# Side-chain swaps in a nanobody against a minor tail protein

The target is a minor tail protein from Desulfobulbaceae, possibly just one domain: MLQLTIDHSLLDHLAKMAGAADFQAEAARTSTLRKMRRRIETYIKRRAAKSLRIPQKALEGRFFSTSLEPGADTLRVWIGTWDISPYSIGSPAVYGIPGKSGGVRVGRRLYPGAFLAKIYTTEEKVWIRLHSKHYSPELYPTRHRPGDRGWTEHRGRFPVVRAAVPVDSVIRDVISQDGEILAREFEKVFMQELNYQVNVKGGKA

The starting binder is a 115-residue nanobody: QVQLVESGGALVQPGGSLRLSCAASGFTLSNSFLRWYRQAPGKEREWVAGMNSPNGSTSYEDSVKGRFTISRDDARNTVYLQMNSLKPEDTAVYYCNVEGYDDYWGQGTQVTVSS

In silico complex, binder last:
């Protein structure tokens, strides 16, 4: 789980330089945090989905944030980093000649040497043999999860690994590489909100 | 064994309320990301609501915000979805899911909203 925290200390300085009263600065800060909550989620989804070659929809349901009550001065965003099932990206389809040049395609992603089967699950999944020349830990992260019944019984004789889309490193890279972009966007939105409070609403409480 | 069992689906009239349950066994819900999904006939399974159980944060799909509430009962190891002001477009089979168990989709529970 990743956490992103917005530092508000710069905002106090900017409000002072703009000549804002305390209640104007507070209102601008709260409005800015509410707008940025959605912009951060949209930005990270877009960048990560592009890098992973998946639809943004596949990244739904993993963003959580603090409640932004009136007077809030901090935004925290928690991002779930669990792997995505290939079935969340699209409908898997077999291509080529099984056992020779074939594999599985899921949307824009290819899984050479993979096959579809119901192995220790109630639903069809995308699998590869552990010793396939097409195996890679990037496409087939090896995990021991509680309740993974299929792993133990067939490990020694017919080892297979399920395809998954790891998102943790990509999301960490987006945050580390694009942190300045998000910070500048935050400052821009704050200055717009501050101008609204000071010059449009007329400075009333 | 890890197991998630959905229940509480019913036929209700528009504007009605319903509470879905998801009983967990083989693990403890309090350290997990909990999710509700739904699937209408001929459509893809879509995310509806989620809870970051360690800190209690919740998240909702836009069309259900203010109408649906996700909650947890640690004593019963059960997650709930309270559904109020139900609409015909909420008609679907509802599934619960937990981080790390994406390959475990049960039969779900049918919710039908119709006059």
């Amino acid at each position: 789980m990743l956490q992103l925290t917005i530092d508000h200390s710069l905002l106090d300085h900017l409000a002072k330089m703009a000549g804002a009263a305390d209640f104007q600065a507070e209102a601008a800060r709260t409005s800015t945090l509410r707008k940025m909550r959605r912009r951060i989620e949209t930005y990270i989804k877009r960048r990560a989905a592009k890098s992973l070659r998946i639809p943004q929809k596949a990244l739904e349901g993993r963003f959580f944030s603090t409640s932004l009550e009136p007077g809030a001065d901090t935004l925290r965003v928690w991002i779930g980093t669990w792997d995505i099932s290939p079935y969340s990206i699209g409908s898997p389809a077999v291509y080529g000649i099984p056992g020779k040049s074939g594999g599985v395609r899921v949307g824009r992603r290819l899984y050479p040497g993979a096959f579809l089967a119901k192995i220790y699950t109630t639903e069809e999944k995308v699998w590869i043999r552990l010793h396939s020349k097409h195996y890679s830990p990037e496409l087939y992260p090896t995990r021991h999860r509680p309740g993974d019944r299929g792993w133990t019984e067939h490990r020694g004789r017919f080892p297979v690994v399920r395809a998954a889309v790891p998102v943790d490193s990509v999301i960490r890279d987006v945050i580390s590489q694009d942190g300045e972009i998000l910070a500048r966007e935050f400052e821009k939105v704050f200055m717009q909100e501050l101008n609204y409070q000071v010059n449009v609403k007329g400075g009333k409480a | 064994q890890v197991q998630l069992v959905e229940s509480g689906g019913a036929l209700v009239q528009p504007g009605g309320s319903l509470r879905l349950s998801c009983a967990a066994s083989g693990f403890t819900l309090s350290n997990s990301f909990l999710r509700w999904y739904r699937q209408a006939p001929g459509k893809e399974r879509e995310w509806v609501a989620g809870m970051n159980s360690p800190n209690g944060s919740t998240s909702y799909e836009d069309s259900v915000k203010g109408r649906f509430t996700i909650s947890r009962d640690d004593a019963r190891n059960t997650v709930y979805l309270q559904m109020n002001s139900l609409k015909p477009e909420d008609t679907a089979v509802y599934y619960c899911n937990v981080e790390g168990y994406d390959d475990y989709w049960g039969q779900g529970t049918q919710v039908t909203v119709s006059s």

The target site spans strands (Phe64, Ser65, Trp78, Lys125, Arg162), loops (Glu60, Trp82, Arg145) and helical residues (Arg37, Arg38). Numbering runs sequentially along each chain, not by an antibody scheme.

All structures and binding outcomes here are computed, not measured. Each variant carries swaps in the binder and is compared with the parent, the best design so far.

## S57A and Y101R

Problem: Is the S57A, Y101R variant predicted to bind more strongly than the start?

Solution: Yes, and it becomes the parent. The start has no reliable docked position. Now Ala57 in CDR2 rests against target Phe64 and Trp78, while Arg101 in CDR3 only grazes target Arg145, Gly150 and Arg162. A methyl group suits aromatic neighbours, but neither swap can be credited alone.

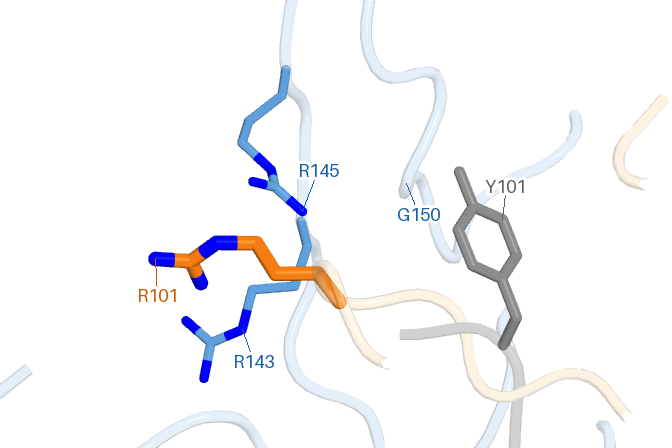
Y101R near target Arg143, Arg145 and Gly150, with the old binder laid onto the new pose (old side chain gray, new orange, target blue). Each close-up shows one of several predicted models, with close polar atoms joined by dashes; the description keeps to bonds found in a majority of the models.

## R35G and E99M

Problem: Are R35G and E99M likely to hurt the interaction?

Solution: Yes, badly, in the prediction. In the parent, Arg35 in CDR1 hydrogen-bonds to the backbone of target Glu60, and both it and Glu99 in CDR3 lie against target Trp82. The variant has no dependable pose, perhaps because that support is gone.

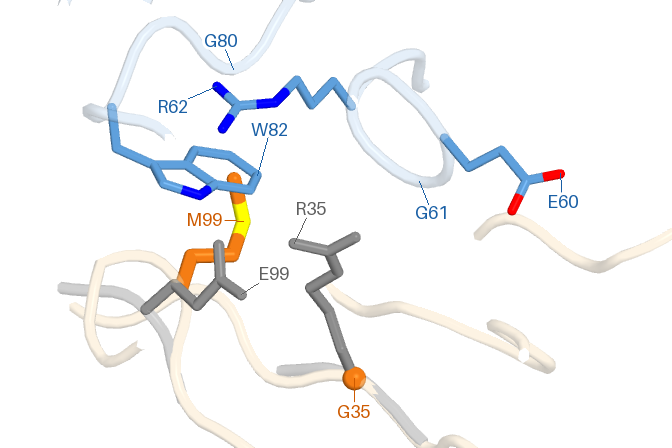
R35G and E99M laid onto the parent's pose, near target Glu60 and Trp82.

## F33H and N55D

Problem: Do F33H and N55D improve predicted binding?

Solution: No, they make it far worse. The parent's Phe33 in CDR1 meets target Met1, Phe64 and Trp82, and its Asn55 in CDR2 brushes target Trp78. Added polarity and charge may suit these greasy surfaces poorly, but the variant docks too uncertainly to show which swap matters.

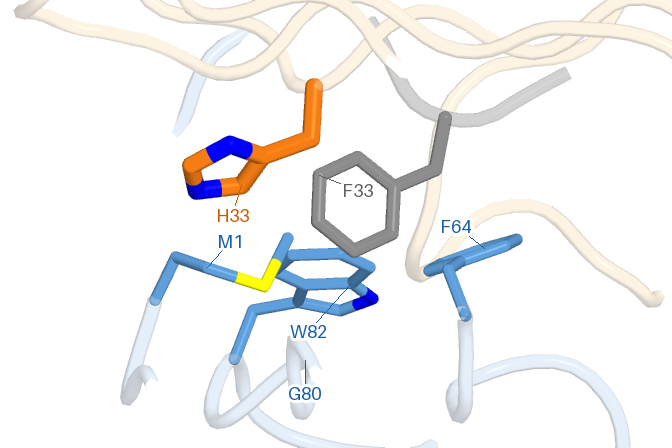
F33H beside target Met1, Phe64 and Trp82.

## N55M

Problem: Is the N55M variant a stronger predicted binder than the parent?

Solution: No, it is much weaker. No trustworthy pose remains, and the light contact between binder Asn55 and target Trp78 does not explain so large a loss.

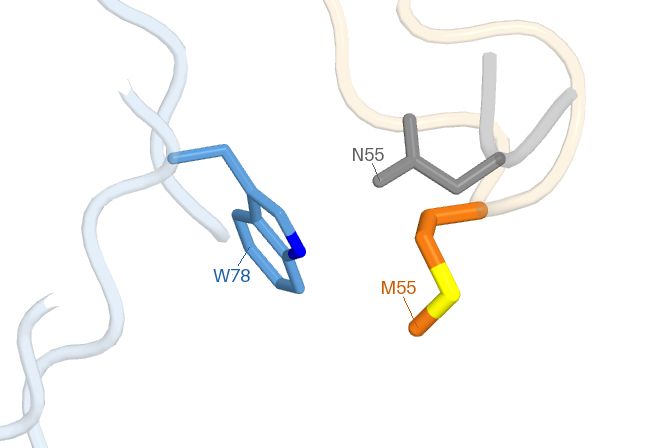
N55M beside target Trp78.

## G50Y

Problem: Would you expect G50Y to hurt the interaction?

Solution: Yes, a large loss is predicted. Gly50 in CDR2 just reaches target Phe64, and with tyrosine the model cannot place the binder reliably. There is probably no room for a ring.

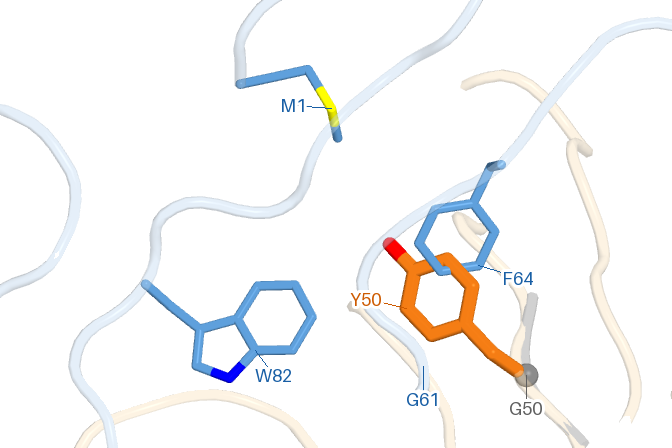
G50Y laid onto the parent's pose, near target Gly61, Phe64 and Trp82.

## N52F and R101D

Problem: Do N52F and R101D improve modelled binding?

Solution: Yes, and both carry forward. In CDR2, Asn52 contacts target Phe64, whereas Phe52 also reaches target Trp78. Binder Asp101 forms salt bridges with target Arg145 and Arg162, which Arg101 only skims. Binder Phe33 loses target Met1. Aromatic packing and opposite charges could both contribute.

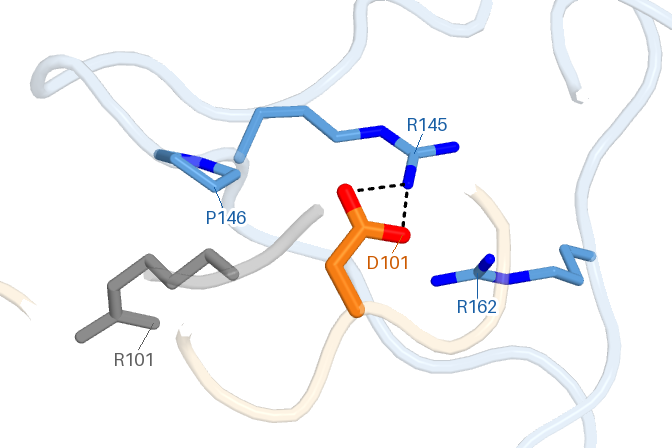
R101D near target Arg145, Pro146 and Arg162, with the old binder laid onto the new pose.

## R35H and G100T

Problem: Is the R35H, G100T variant predicted to be stronger than the parent?

Solution: No, far weaker. The parent's Arg35 leans on target Trp82, and its Gly100 in CDR3 lightly meets target Trp82 and Asp83. The variant has no settled pose. Histidine may be too short, or threonine may crowd the loop.

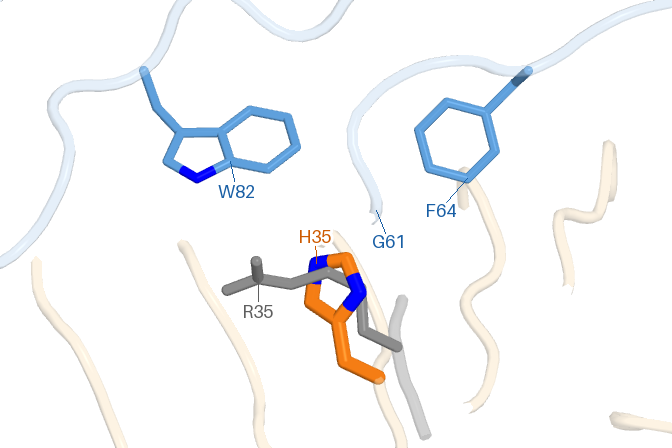
R35H near target Gly61, Phe64 and Trp82.

## A57S

Problem: Is A57S likely to hurt the interaction?

Solution: No, predicted binding stays about the same, and the parent is kept. Binder Ala57 sits snugly against target Phe64, Ser65 and Trp78, while serine only grazes them. Binder Thr58 loses its backbone hydrogen bond with target Ser65, but binder Phe33 and Phe52 gain target Met1. Either small residue seems acceptable.

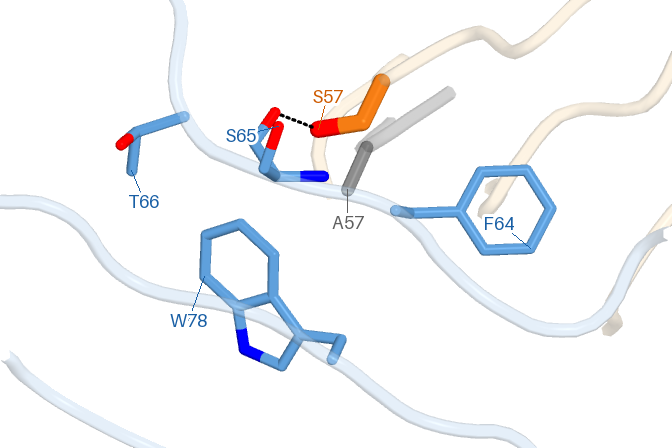
A57S beside target Phe64, Ser65, Thr66 and Trp78.

## N55M

Problem: Does N55M improve predicted binding in the current parent?

Solution: Yes, and it carries forward. Both asparagine and methionine lie against target Trp78, but a flexible nonpolar chain plausibly fits the ring better. The same swap was harmful before N52F and R101D, so its value appears to depend on the rest of the binder.

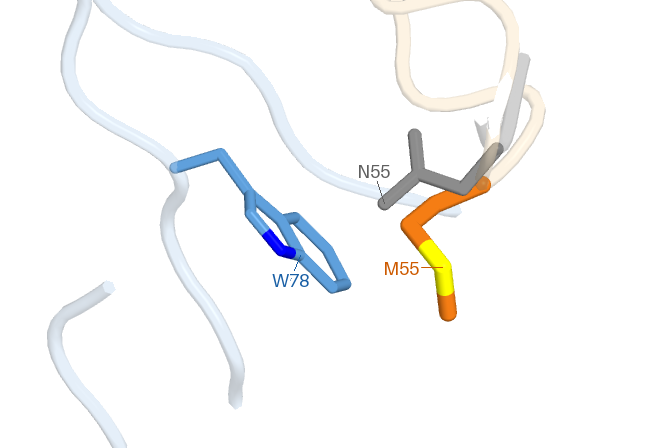
N55M beside target Trp78.

## T58I

Problem: Is the T58I variant a stronger predicted binder than the parent?

Solution: No, much weaker. In CDR2, Ile58 keeps the backbone pairing with target Ser65 but loses the hydrogen bond from its backbone to target Arg37. The salt bridge between framework Arg45 and target Glu123 also goes. Since position 58 makes these bonds through its backbone, the swap may act by shifting the binder.

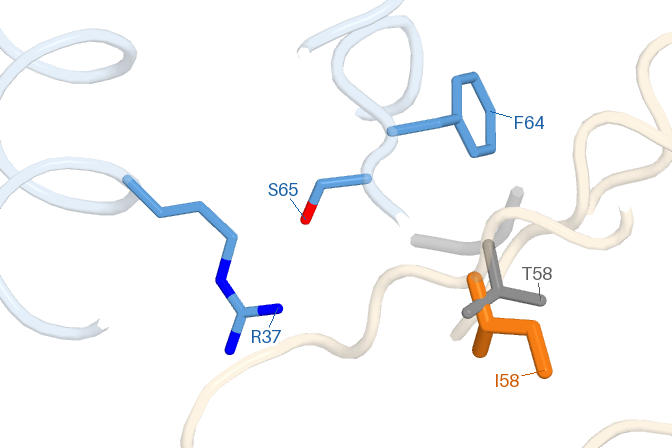
T58I near target Arg37, Phe64 and Ser65.

## E99K

Problem: Would you expect E99K to hurt the interaction?

Solution: Yes, the predicted harm is large. The backbone of binder Glu99 hydrogen-bonds to target Trp82, whereas Lys99 lies against target Gly61 in a different pose. A positive charge may be unwelcome in a loop facing basic target residues.

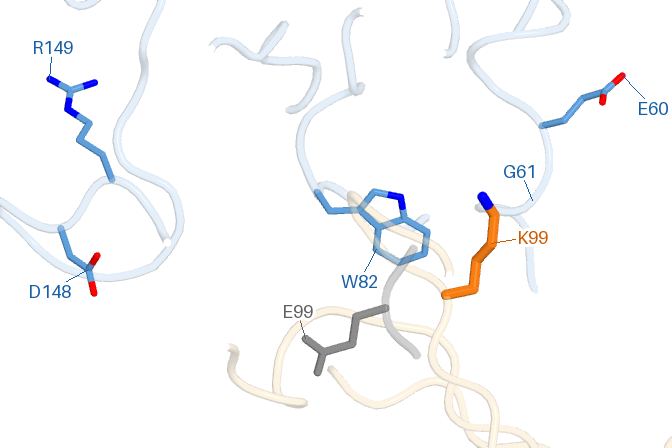
E99K near target Glu60, Gly61, Trp82 and Arg149.

## S53T

Problem: Does S53T improve modelled binding?

Solution: Yes, and it joins the parent. Neither residue at this CDR2 position contacts the target consistently. Binder Glu99 gains packing against target Trp82, while binder Asp102 loses a hydrogen bond to target Ser85. The contacts leave the gain largely unexplained.

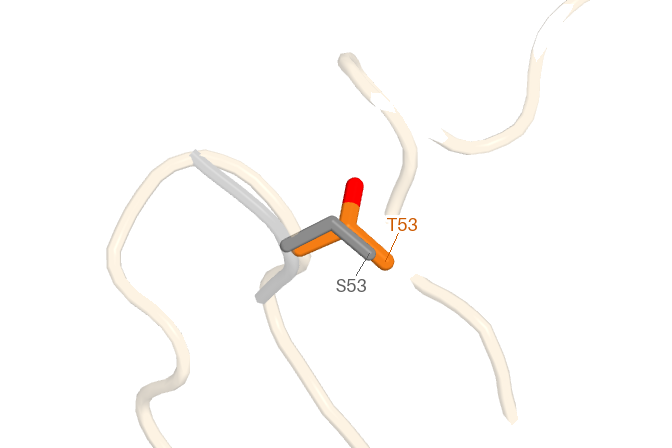
S53T, with no target residue close enough to draw.

## F33T

Problem: Is the F33T variant predicted to bind more strongly than the parent?

Solution: No, the two are about equivalent, so Phe33 stays. Binder Thr33 retains target Phe64 and Trp82 but gives up Ile79 and Gly80. Binder Phe52 gains target Met1, and binder Asp102 loses its salt bridge with target Arg162. A ring at position 33 appears dispensable.

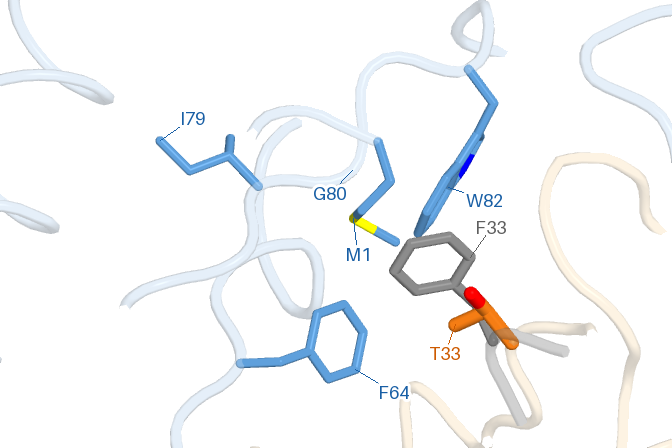
F33T near target Phe64, Ile79, Gly80 and Trp82.

## F52N and M55N

Problem: Are F52N and M55N likely to hurt the interaction?

Solution: Yes, predicted binding weakens. Binder position 52 keeps target Phe64 but loses Trp78. Position 55 still meets that tryptophan, and binder Phe33 gains target Met1. Two amides probably cover these aromatics less well than the nonpolar pair.

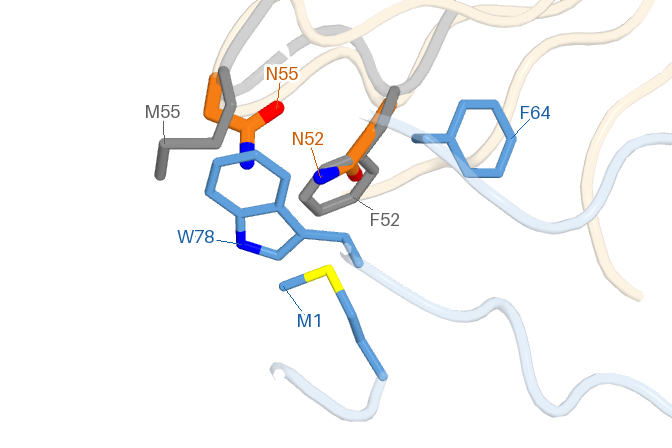
F52N and M55N near target Met1, Phe64 and Trp78.

## G26L

Problem: Does G26L improve predicted binding?

Solution: No, it is roughly neutral and is not kept. Neither residue at this CDR1 position makes lasting target contact, so the added bulk likely has nothing to grip. Binder Asp102 regains its hydrogen bond to target Ser85, while binder Glu99 loses its packing against target Trp82.

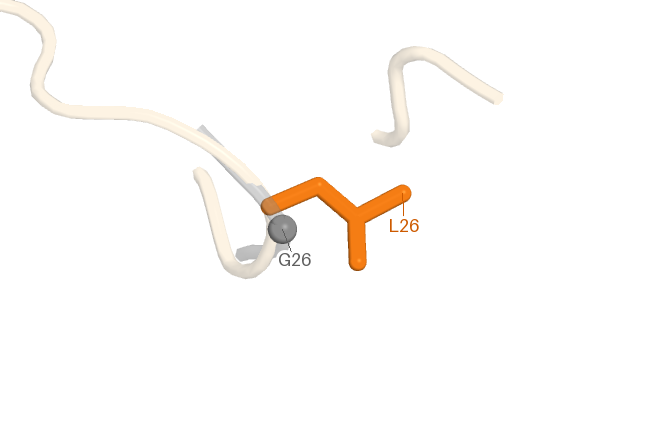
G26L, with no target residue close enough to draw.

## G50L and D102E

Problem: Is the G50L, D102E variant a stronger predicted binder than the parent?

Solution: No, far weaker, with no reliable pose. In the parent, Gly50 grazes target Phe64, and Asp102 in CDR3 forms salt bridges with target Lys125 and Arg162. Crowding at position 50 would echo G50Y, but the longer acid could also be misplaced.

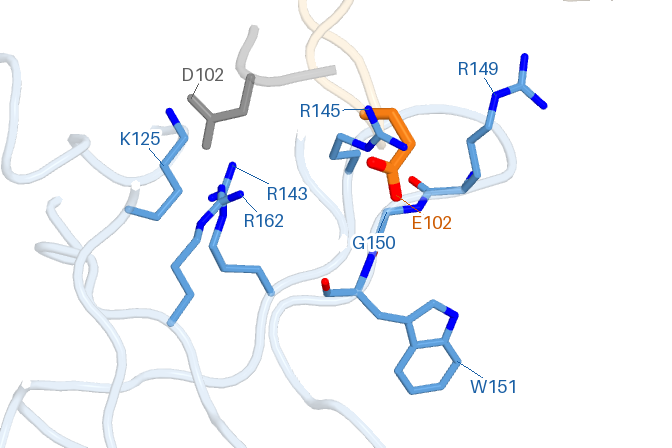
D102E laid onto the parent's pose, near target Lys125, Arg145 and Arg162.

## E99K

Problem: Is E99K likely to hurt the interaction in the current parent?

Solution: Yes, a large loss is again predicted. Binder Glu99 nestles against target Trp82 and Pro146, whereas Lys99 only skims target Glu60, Gly61 and Trp82. The pose changes again, suggesting that glutamate helps seat CDR3.

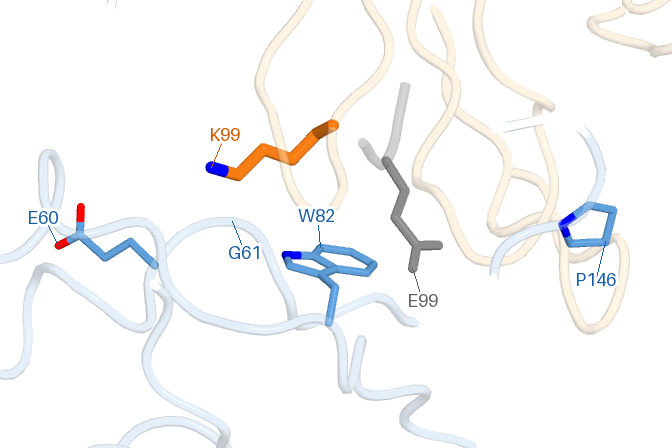
E99K near target Glu60, Gly61, Trp82 and Pro146.

## F52W and A57I

Problem: Do F52W and A57I improve modelled binding?

Solution: No, they make it much worse, and docking becomes uncertain. The parent's Phe52 and Ala57 both press against target Phe64 and Trp78, so enlarging both may overfill a shared space.

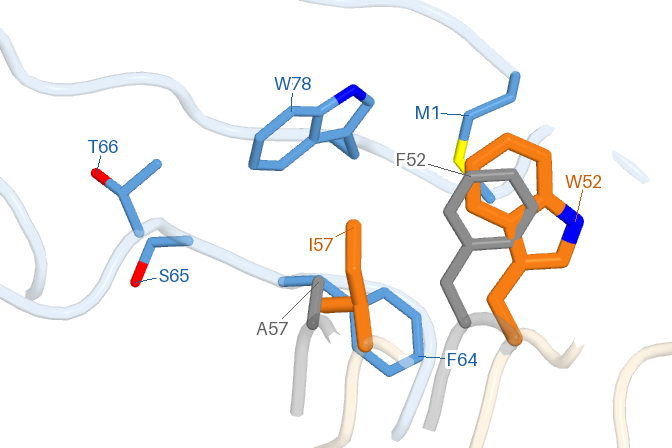
F52W and A57I near target Phe64, Ser65 and Trp78.

## The best design

The best design carries N52F, S53T, N55M, S57A and Y101D. It has a confidently modelled interface and far better predicted binding than the start: QVQLVESGGALVQPGGSLRLSCAASGFTLSNSFLRWYRQAPGKEREWVAGMFTPMGATSYEDSVKGRFTISRDDARNTVYLQMNSLKPEDTAVYYCNVEGDDDYWGQGTQVTVSS

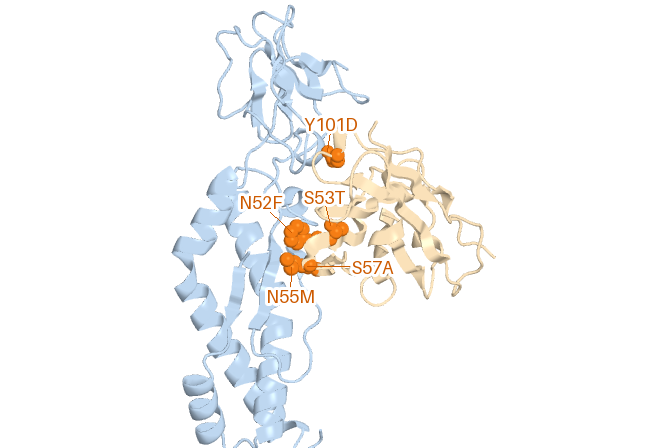
The final complex, with the target pale blue, the binder pale orange and side chains that differ from the start as orange spheres.

## What this target wants

The predictions favor nonpolar cover for target Phe64 and Trp78: phenylalanine at binder position 52, methionine at 55 in that setting, and a small residue at 57. Binder Thr58 and Ser59 hydrogen-bond to the backbone of the neighbouring target strand. Target Trp82 is met by binder Arg35, Glu99 and position 33, where phenylalanine or threonine serves.

They also favor an acidic CDR3. In the final model, binder Asp102 pairs with target Lys125 and Arg162, and binder Asp103 with target Arg145, although the earlier salt bridges of binder Asp101 are not among the final contacts. Framework Arg45 and Asp62 add salt bridges to target Glu123 and Arg38.

In the binder, the predictions argue against lysine at 99, isoleucine at 58, bulk at 50 and enlarging 52 and 57 together. Replacing Arg35 also looks risky, though it is tested only alongside other swaps.